# Mutating a minibinder against an Rrf2 family regulator

The target is an Rrf2 family transcriptional regulator from Planctomycetia.

Target sequence: MWPSLHGGLTMHISAKTEYACVAILELASRFSDNAPVRIKDIAERHGIPNRFLVQILLQLKGAGLVISIRGASGGYRLAHSPKDISLGQVMAIVDGHANEVFQNSENSTPLSSVLLATWNQMLSQQTSQLHKISIADLLERSHGQSEAMYYI

Starting minibinder: SGMTKAELRRRMRELRERAKRLGLEAIADQVPDPDELFDQPDIGDDDAENIMEAFALVEAEFERDIRRAQ

Folding the sequences together gives this model.
């Protein structure tokens, strides 16, 4: 059986992966303030269950994308500028599907090898596109929509 | 006063075990395995403190989902 790619070559975003991307965007929106953000505040603002955020933030911390701050003003904040974090990076850390490749489940033949190589090239192209989108790009799009209309 | 890392670890284990006893493995897996989690070198008292702040909400969400799955 092939790896657990949702719908073969089409991209499927799990709820957890969506939540992780939203959480990163929330932290990124507060990056210039140097203000840590509490788990419960992310959960309340974006309708994300607290138990998923616990798992997500610890995964992101283990990958070096966030840091934890203790104390009454504590919480989580980004470890790096939003310009240096890509959408593809976040998805790969939380879900793993962005880095998944097709593998032969049994004996390889020349024909099956060509097929696998073709499929993996398409997945690589998808992954490459996700890594070109920075978290800063997404934030700018959210703010610039009204400002971009001004500059036509 | 505040919950320790050891106490948080114990309570997370109890939540997971309760769901498993009820045959609800998928729900149990929504809480990380605390024994695997807290063996990671980067996870310390700072993380425990921040998680403890939200933990009553985590427990309430978990109990609700168990009831709805039964």
């Amino acid at each position: 059986m092939w790896p657990s790619l949702h719908g073969g070559l089409t991209m499927h975003i799990s709820a957890k992966t969506e939540y992780a991307c939203v959480a990163i965007l929330e932290l990124a929106s507060r990056f210039s303030d140097n203000a840590p953000v509490r788990i419960k505040d992310i959960a309340e603002r974006h309708g994300i269950p607290n138990r998923f955020l616990v798992q997500i933030l610890l995964q992101l911390k283990g990958a070096g994308l966030v840091i934890s701050i203790r104390g009454a003003s504590g919480g989580y904040r980004l470890a790096h500028s939003p310009k240096d974090i890509s959408l593809g990076q976040v998805m790969a850390i939380v879900d793993g599907h962005a880095n998944e490749v097709f593998q032969n489940s049994e004996n390889s033949t020349p024909l099956s090898s060509v097929l696998l190589a073709t499929w993996n090239q398409m997945l690589s192209q998808q992954t490459s596109q996700l890594h070109k989108i920075s978290i800063a790009d997404l934030l700018e799009r959210s703010h610039g929509q009204s400002e971009a209309m001004y500059y036509i | 006063s505040g919950m320790t890392k050891a106490e948080l670890r114990r309570r997370m284990r109890e939540l997971r075990e309760r769901a498993k006893r009820l045959g609800l493995e998928a729900i149990a897996d929504q809480v990380p395995d605390p024994d695997e989690l807290f063996d990671q070198p980067d996870i310390g008292d700072d993380d425990a403190e921040n998680i403890m702040e939200a933990f009553a909400l985590v427990e309430a969400e978990f109990e609700r989902d168990i009831r709805r799955a039964q």

All structures and binding outcomes here are computed predictions, not measurements.

Mutant 1 is Asn50→Leu/Ile51→Leu, in the binder's fourth helix. The binder's Asn50 hydrogen-bonds to the backbone of target Ile69 and Gly75, while Ile51 rests against target Val54 and Leu58. Predicted binding is far weaker than for the starting design, our first incumbent. Leu51 keeps the hydrophobic contacts and adds target Ile39, but Leu50 lies against target Gly75 and Tyr76 without the hydrogen bonds. Leaving backbone groups without a polar partner is the likelier cost.

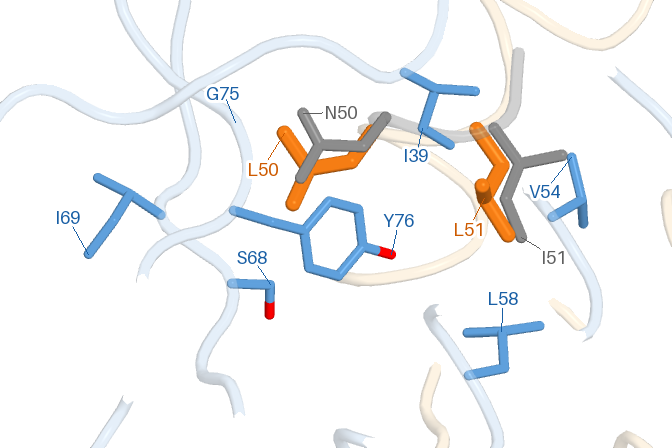
Asn50→Leu/Ile51→Leu with old side chains in gray, new ones in orange and target residues, including Val54, Leu58, Ile69 and Gly75, in blue. These views use one predicted model apiece and draw its polar contacts as dashes; a bond that most other predictions lack is treated as absent in the text.

Mutant 2 is Ile43→Phe/Asp47→Lys. Ile43, in a binder loop, touches target Leu58. Asp47, in helix 4, forms a salt bridge with target Lys61 and hydrogen bonds with target Ser68 and Tyr76. This mutant scores far below the incumbent, and no reliable complex emerges. A lysine facing Lys61 would turn attraction into repulsion, though the bulkier phenylalanine may contribute too.

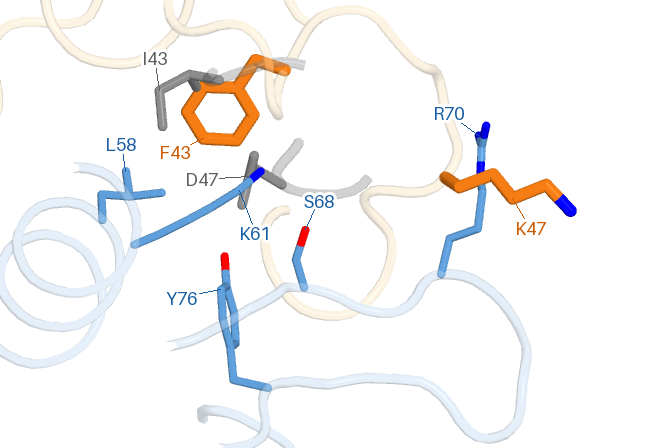
Ile43→Phe/Asp47→Lys laid onto the incumbent's pose, near target Leu58, Lys61, Ser68 and Tyr76.

Mutant 3 is Ser1→Gly/Val58→Asn. The binder's first residue has no lasting contact with the target, whereas Val58, in helix 4, sits against target Asn50 and Arg51. Predicted affinity decreases sharply, and the binder's placement becomes uncertain. Position 58 is the natural suspect, since asparagine is polar and a poor helix former in place of a compact hydrophobic side chain.

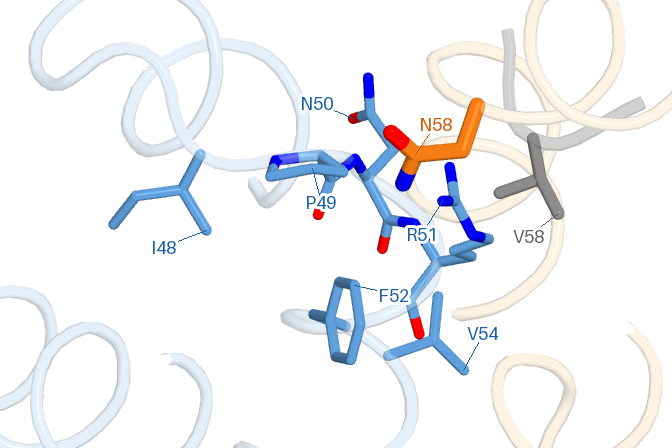
Val58→Asn laid onto the incumbent's pose, beside target Asn50, Arg51 and Val54.

Mutant 4, Glu53→Gln/Ala54→Gly, alters neighbors in helix 4. Glu53 pairs with target Arg38 in a salt bridge, and the methyl group of Ala54 meets target Ile39. The predicted effect is strongly negative, with no dependable binding arrangement. Either mutation could be responsible: glutamine removes the charge, and glycine gives up the methyl group while tending to loosen a helix.

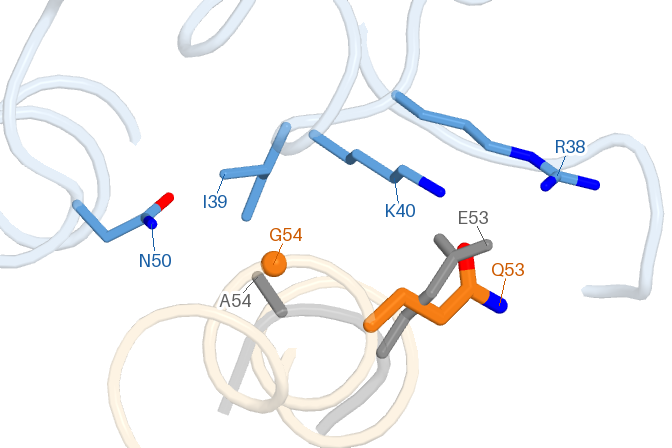
Glu53→Gln/Ala54→Gly with target Arg38, Ile39 and Lys40.

Mutant 5 is Leu37→Ala/Asp65→Leu. Leu37, in helix 3, leans on target Leu58, and Asp65, late in helix 4, makes a salt bridge with target Arg51. Predicted affinity is lower. Ala37 only grazes Leu58, Leu65 finds no regular partner, and the binder's Gln30 loses its hydrogen bond to Arg51. The binder's Phe38 now reaches Leu58, but this apparently cannot make up for the lost packing and polar contacts.

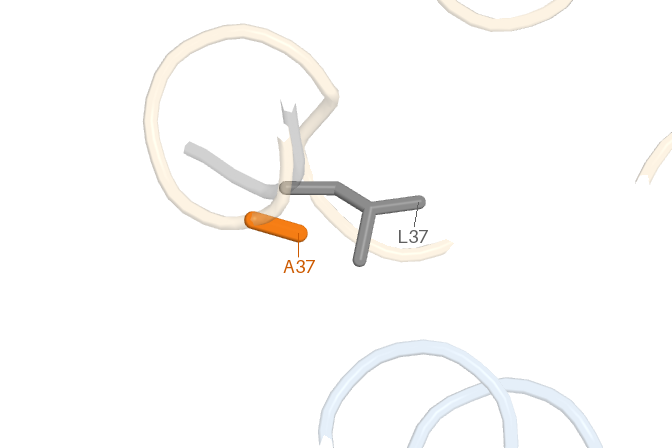
Leu37→Ala with the old binder laid onto the new pose and no target residue close enough to draw.

Mutant 6 is Ile43→Ala/Leu57→Phe. Ile43 is the loop contact with target Leu58, and Leu57 in helix 4 lies against target Lys40 and Asn50. The pair scores below the incumbent. Phe57 keeps the same partners and gains none, while Ala43 hardly reaches Leu58. Thinner cover for that hydrophobic target residue is a plausible cause, although the two mutations are not tested apart.

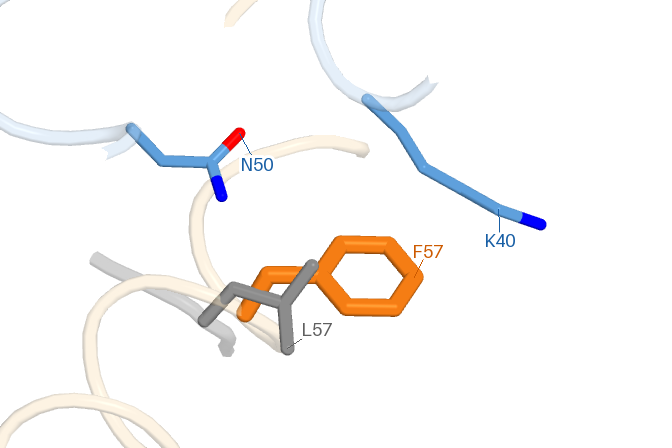
Leu57→Phe next to target Lys40 and Asn50.

Mutant 7, Asp46→Tyr/Glu53→Thr, replaces two acids in helix 4. Asp46 touches target Ser68 and forms a salt bridge with target Arg70, and Glu53 forms one with target Arg38. Predicted binding is much weaker, and the model cannot place the binder with confidence. Neutral side chains cannot replace either charge pair, which probably matters on such a basic surface.

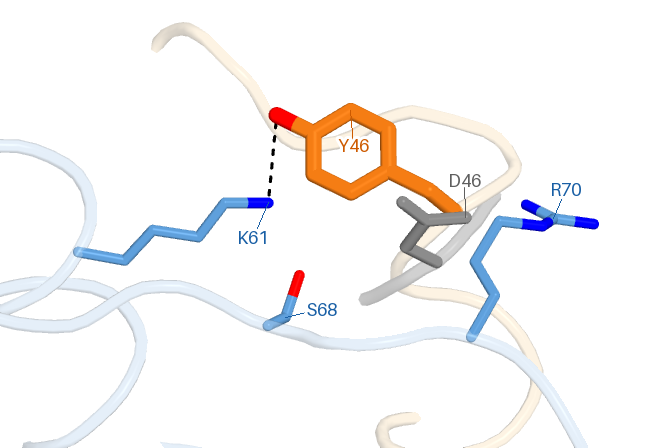
Asp46→Tyr among target Lys61, Ser68 and Arg70.

Mutant 8 is Gln30→Asp/Ile43→Tyr. Gln30, in helix 2, hydrogen-bonds to target Arg51 and lies along both it and target Phe52, while Ile43 meets target Leu58. Predicted affinity decreases. Asp30 gains a salt bridge with Arg51 but gives up the packing, and Tyr43 still touches Leu58. An added charge pair is no guarantee of improvement: the shorter side chain at 30 or the larger ring at 43 may fit less well.

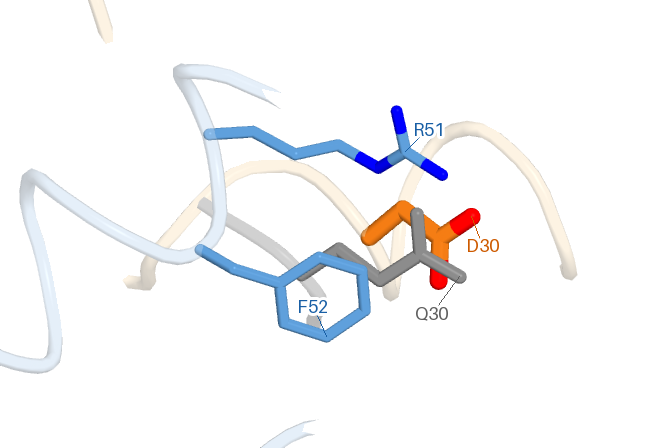
Gln30→Asp beside target Arg51 and Phe52.

Mutant 9 is Asp46→Met/Asn50→Met. The binder's Asp46 pairs with target Arg70, and its Asn50 bonds to the backbone of target Ile69 and Gly75. The predicted effect is negative. Met46 still touches Arg70, and Met50 touches target Gly75 and Tyr76, but the polar bonds are gone. The binder's Glu49 also loses its salt bridge to Arg70 and its hydrogen bond to target Gly71. Nonpolar contact seems a poor substitute for this network.

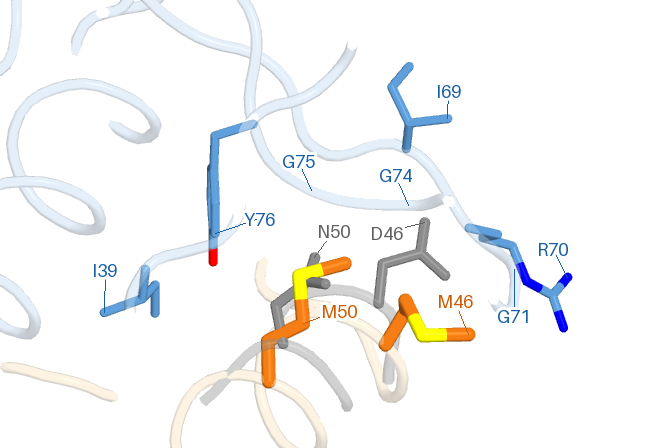
Asp46→Met/Asn50→Met with target Ile69, Arg70, Gly71, Gly75 and Tyr76.

Mutant 10 is Glu53→Tyr/Arg64→Gln, both in helix 4. Glu53 is the partner of target Arg38, and Arg64 has no consistent contact with the target. The mutant scores well below the incumbent and yields no trustworthy complex. Glutamine, threonine and now tyrosine at 53 have all accompanied large predicted losses. That suggests the negative charge matters, though each came with a second mutation.

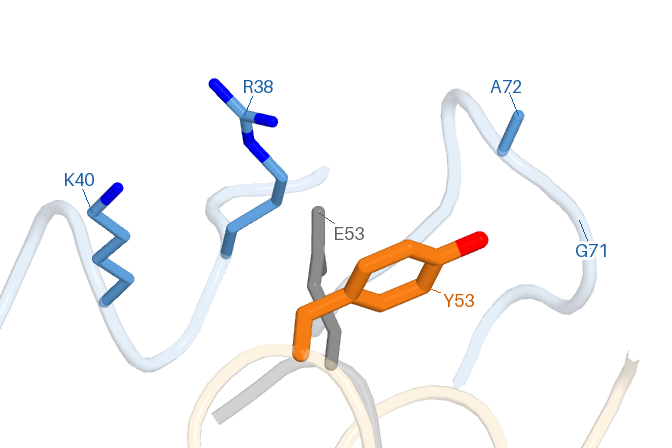
Glu53→Tyr near target Arg38, Lys40 and Gly71.

Mutant 11 is Asp45→Val/Val58→Pro. Asp45, early in helix 4, just brushes target Arg70, while Val58 sits against target Asn50 and Arg51. Predicted affinity is far lower, and the binding position is unresolved. Proline lacks the backbone hydrogen a helix needs, so it probably distorts the binder's main contact helix. Like asparagine earlier, it may be a poor structural substitute for this valine.

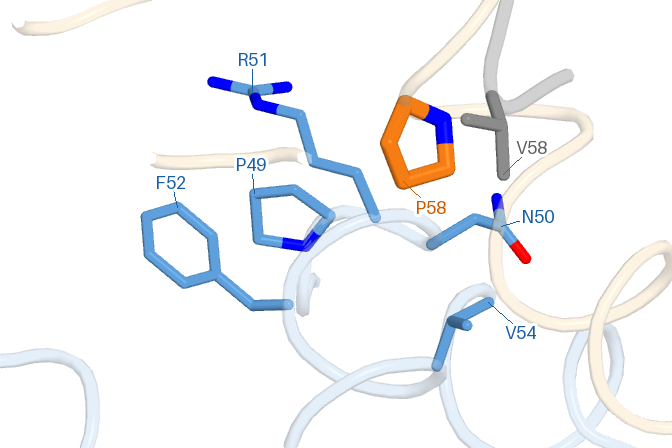
Val58→Pro laid onto the incumbent's pose, by target Pro49, Asn50 and Arg51.

Mutant 12 is Ile43→Met/Glu61→Asp. Ile43 touches target Leu58. Glu61, in helix 4, hydrogen-bonds to the backbone of target Asn50 and Arg51 and to the Asn50 side chain, and forms a salt bridge with Arg51. Predicted affinity decreases steeply. Met43 keeps the Leu58 contact, but Asp61 no longer holds on to the target. Aspartate has the same charge and is one carbon shorter, so lost reach is the likely problem.

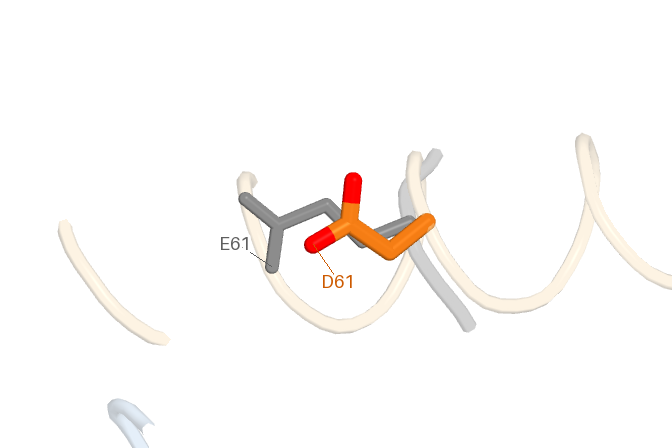
Glu61→Asp with the old binder laid onto the new pose and no target residue near enough to show.

Mutant 13 is Asp47→Tyr/Arg64→Lys. Asp47 links target Lys61, Ser68 and Tyr76 through its carboxylate, while Arg64 makes no persistent target contact. The predicted effect is heavily negative, with no convincing placement of the binder. Since the swap at 64 is conservative, suspicion falls on Tyr47. As with lysine here, a larger side chain without the negative charge is unlikely to reproduce aspartate's bonds.

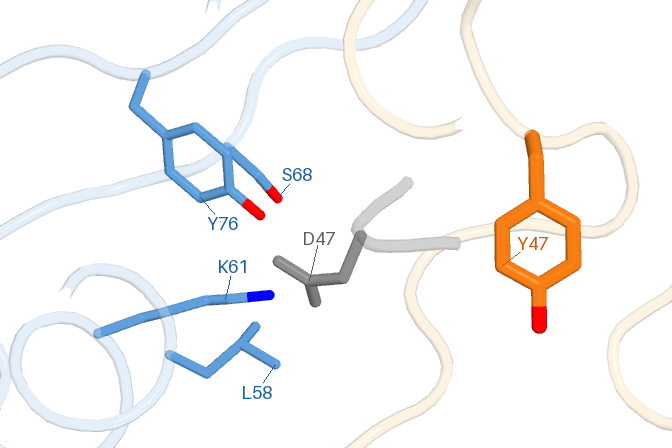
Asp47→Tyr laid onto the incumbent's pose, among target Leu58, Lys61, Ser68 and Tyr76.

Mutant 14 is Ala54→Phe/Arg64→Lys. Ala54 touches only target Ile39, and Arg64 has no regular partner on the target. Predicted binding is weaker. Lys64 stays out of the interface, while Phe54 spreads across target Ile39, Lys40, Ala43, Asn50 and Val54. Elsewhere, the binder's Gln30 loses its hydrogen bond to target Arg51 and its Pro32 leaves target Gln55. The ring may gain its contacts at the price of shifting the binder.

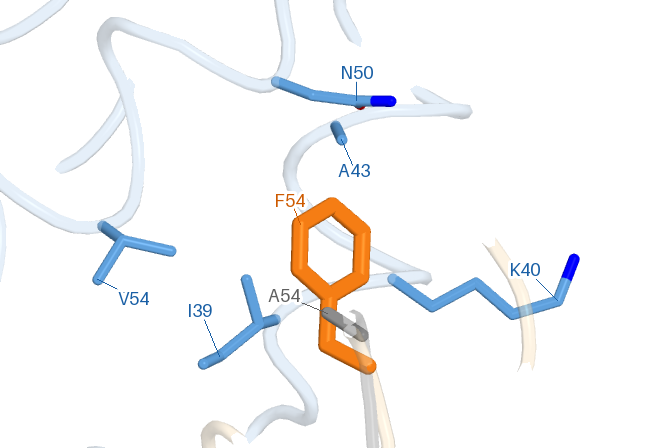
Ala54→Phe with target Ile39, Lys40, Ala43, Asn50 and Val54.

Mutant 15 is Pro41→Phe/Glu53→Asp. Pro41, in the loop before helix 4, makes no lasting target contact, and Glu53 pairs with target Arg38. Predicted affinity increases, and this becomes the incumbent, with both mutations carried forward. Phe41 settles against target Leu58 and Gln59, while Asp53 switches its salt bridge to target Lys40. The binder's Phe55 gains target Val54, and the backbone of its Asp29 bonds to target Arg51 as Gln30 lets go. Extra hydrophobic cover with the charge preserved could explain the gain, but neither mutation can be credited alone.

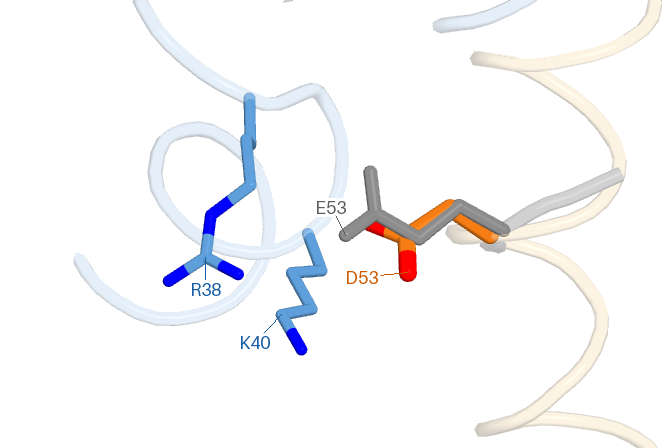
Glu53→Asp with target Arg38 and Lys40.

Mutant 16 adds Glu14→Ala/Leu24→Tyr to the new incumbent. Glu14 lies in helix 1 and Leu24 in a loop, and neither regularly touches the target. The mutant scores above the incumbent and takes its place, so both mutations stay. The new side chains also remain out of the interface, and the contacts do not explain the result. An effect on the binder's own fold is possible, as alanine favors helices.

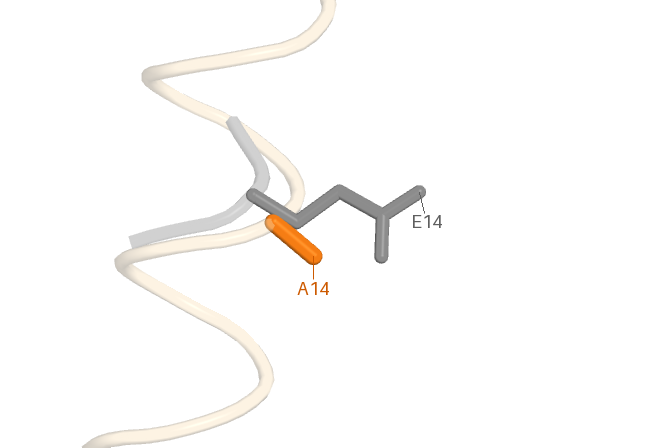
Glu14→Ala, with no target residue within drawing distance.

Mutant 17 is Phe41→Leu/Asn50→Leu. Phe41 covers target Leu58 and Gln59, and the binder's Asn50 now hydrogen-bonds to target Ser68 as well as the backbone of Ile69 and Gly75. Predicted affinity is much lower. Leu41 fails to hold the ring's contacts, and Leu50 touches target Gly75 and Tyr76 without hydrogen bonding. Both losses probably count, and every hydrophobic replacement tried at 50 has accompanied a predicted decline.

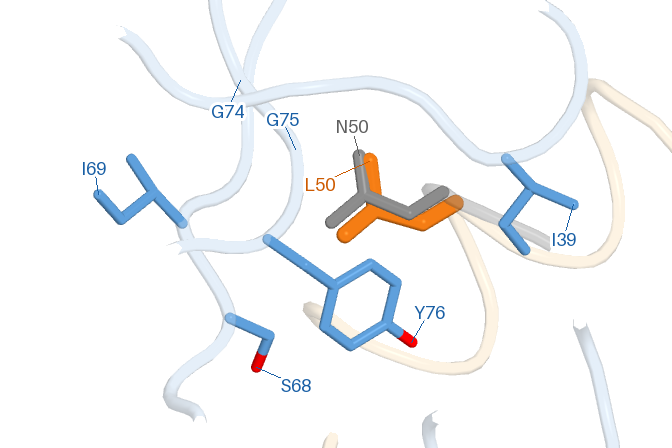
Asn50→Leu beside target Ser68, Ile69, Gly75 and Tyr76.

The best design overall is mutant 16, carrying Glu14→Ala/Leu24→Tyr/Pro41→Phe/Glu53→Asp. Its predicted binding is far stronger than that of the starting design, and its interface is modelled with confidence.

Final minibinder: SGMTKAELRRRMRALRERAKRLGYEAIADQVPDPDELFDQFDIGDDDAENIMDAFALVEAEFERDIRRAQ

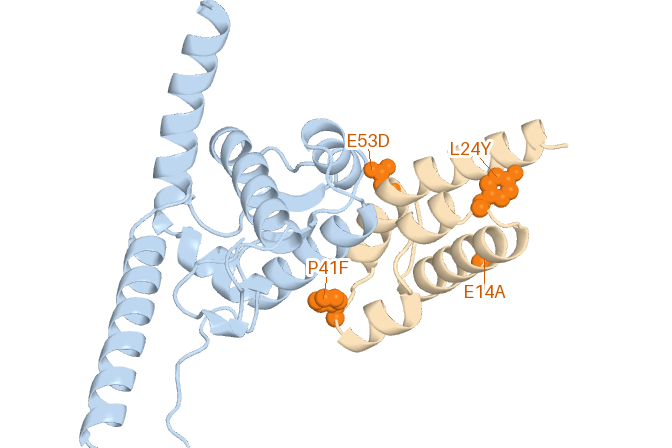
The final complex, with the target in pale blue, the binder in pale orange and side chains that differ from the start as orange spheres.

What does this target want? The predictions favor a binder whose fourth helix offers acids to the target's basic residues: Asp46 and Asp47 to Lys61, Glu49 to Arg70, and Asp53 to Lys40 (or Glu53 to Arg38). Among these acids, they favor asparagine at binder position 50, where a small amide can bond to target Ser68 and the backbone of Ile69 and Gly75.

They also favor hydrophobic cover for target Val54 and Leu58, supplied by the binder's Leu37, Phe41, Ile43, Ile51 and Phe55. A small alanine at binder position 54 suits target Ile39, and Leu57 lies against target Lys40. Val58 and the full reach of Glu61 mattered, it seems, in the starting design, although neither is among the final model's contacts.

The predictions argue against removing the charge at binder positions 46, 47 or 53, making position 50 hydrophobic, shrinking the side chains around target Leu58, crowding position 54, or putting glycine or proline into the contact helix. Because every mutant changes a pair of residues, these preferences are inferences, best supported where different substitutions point the same way.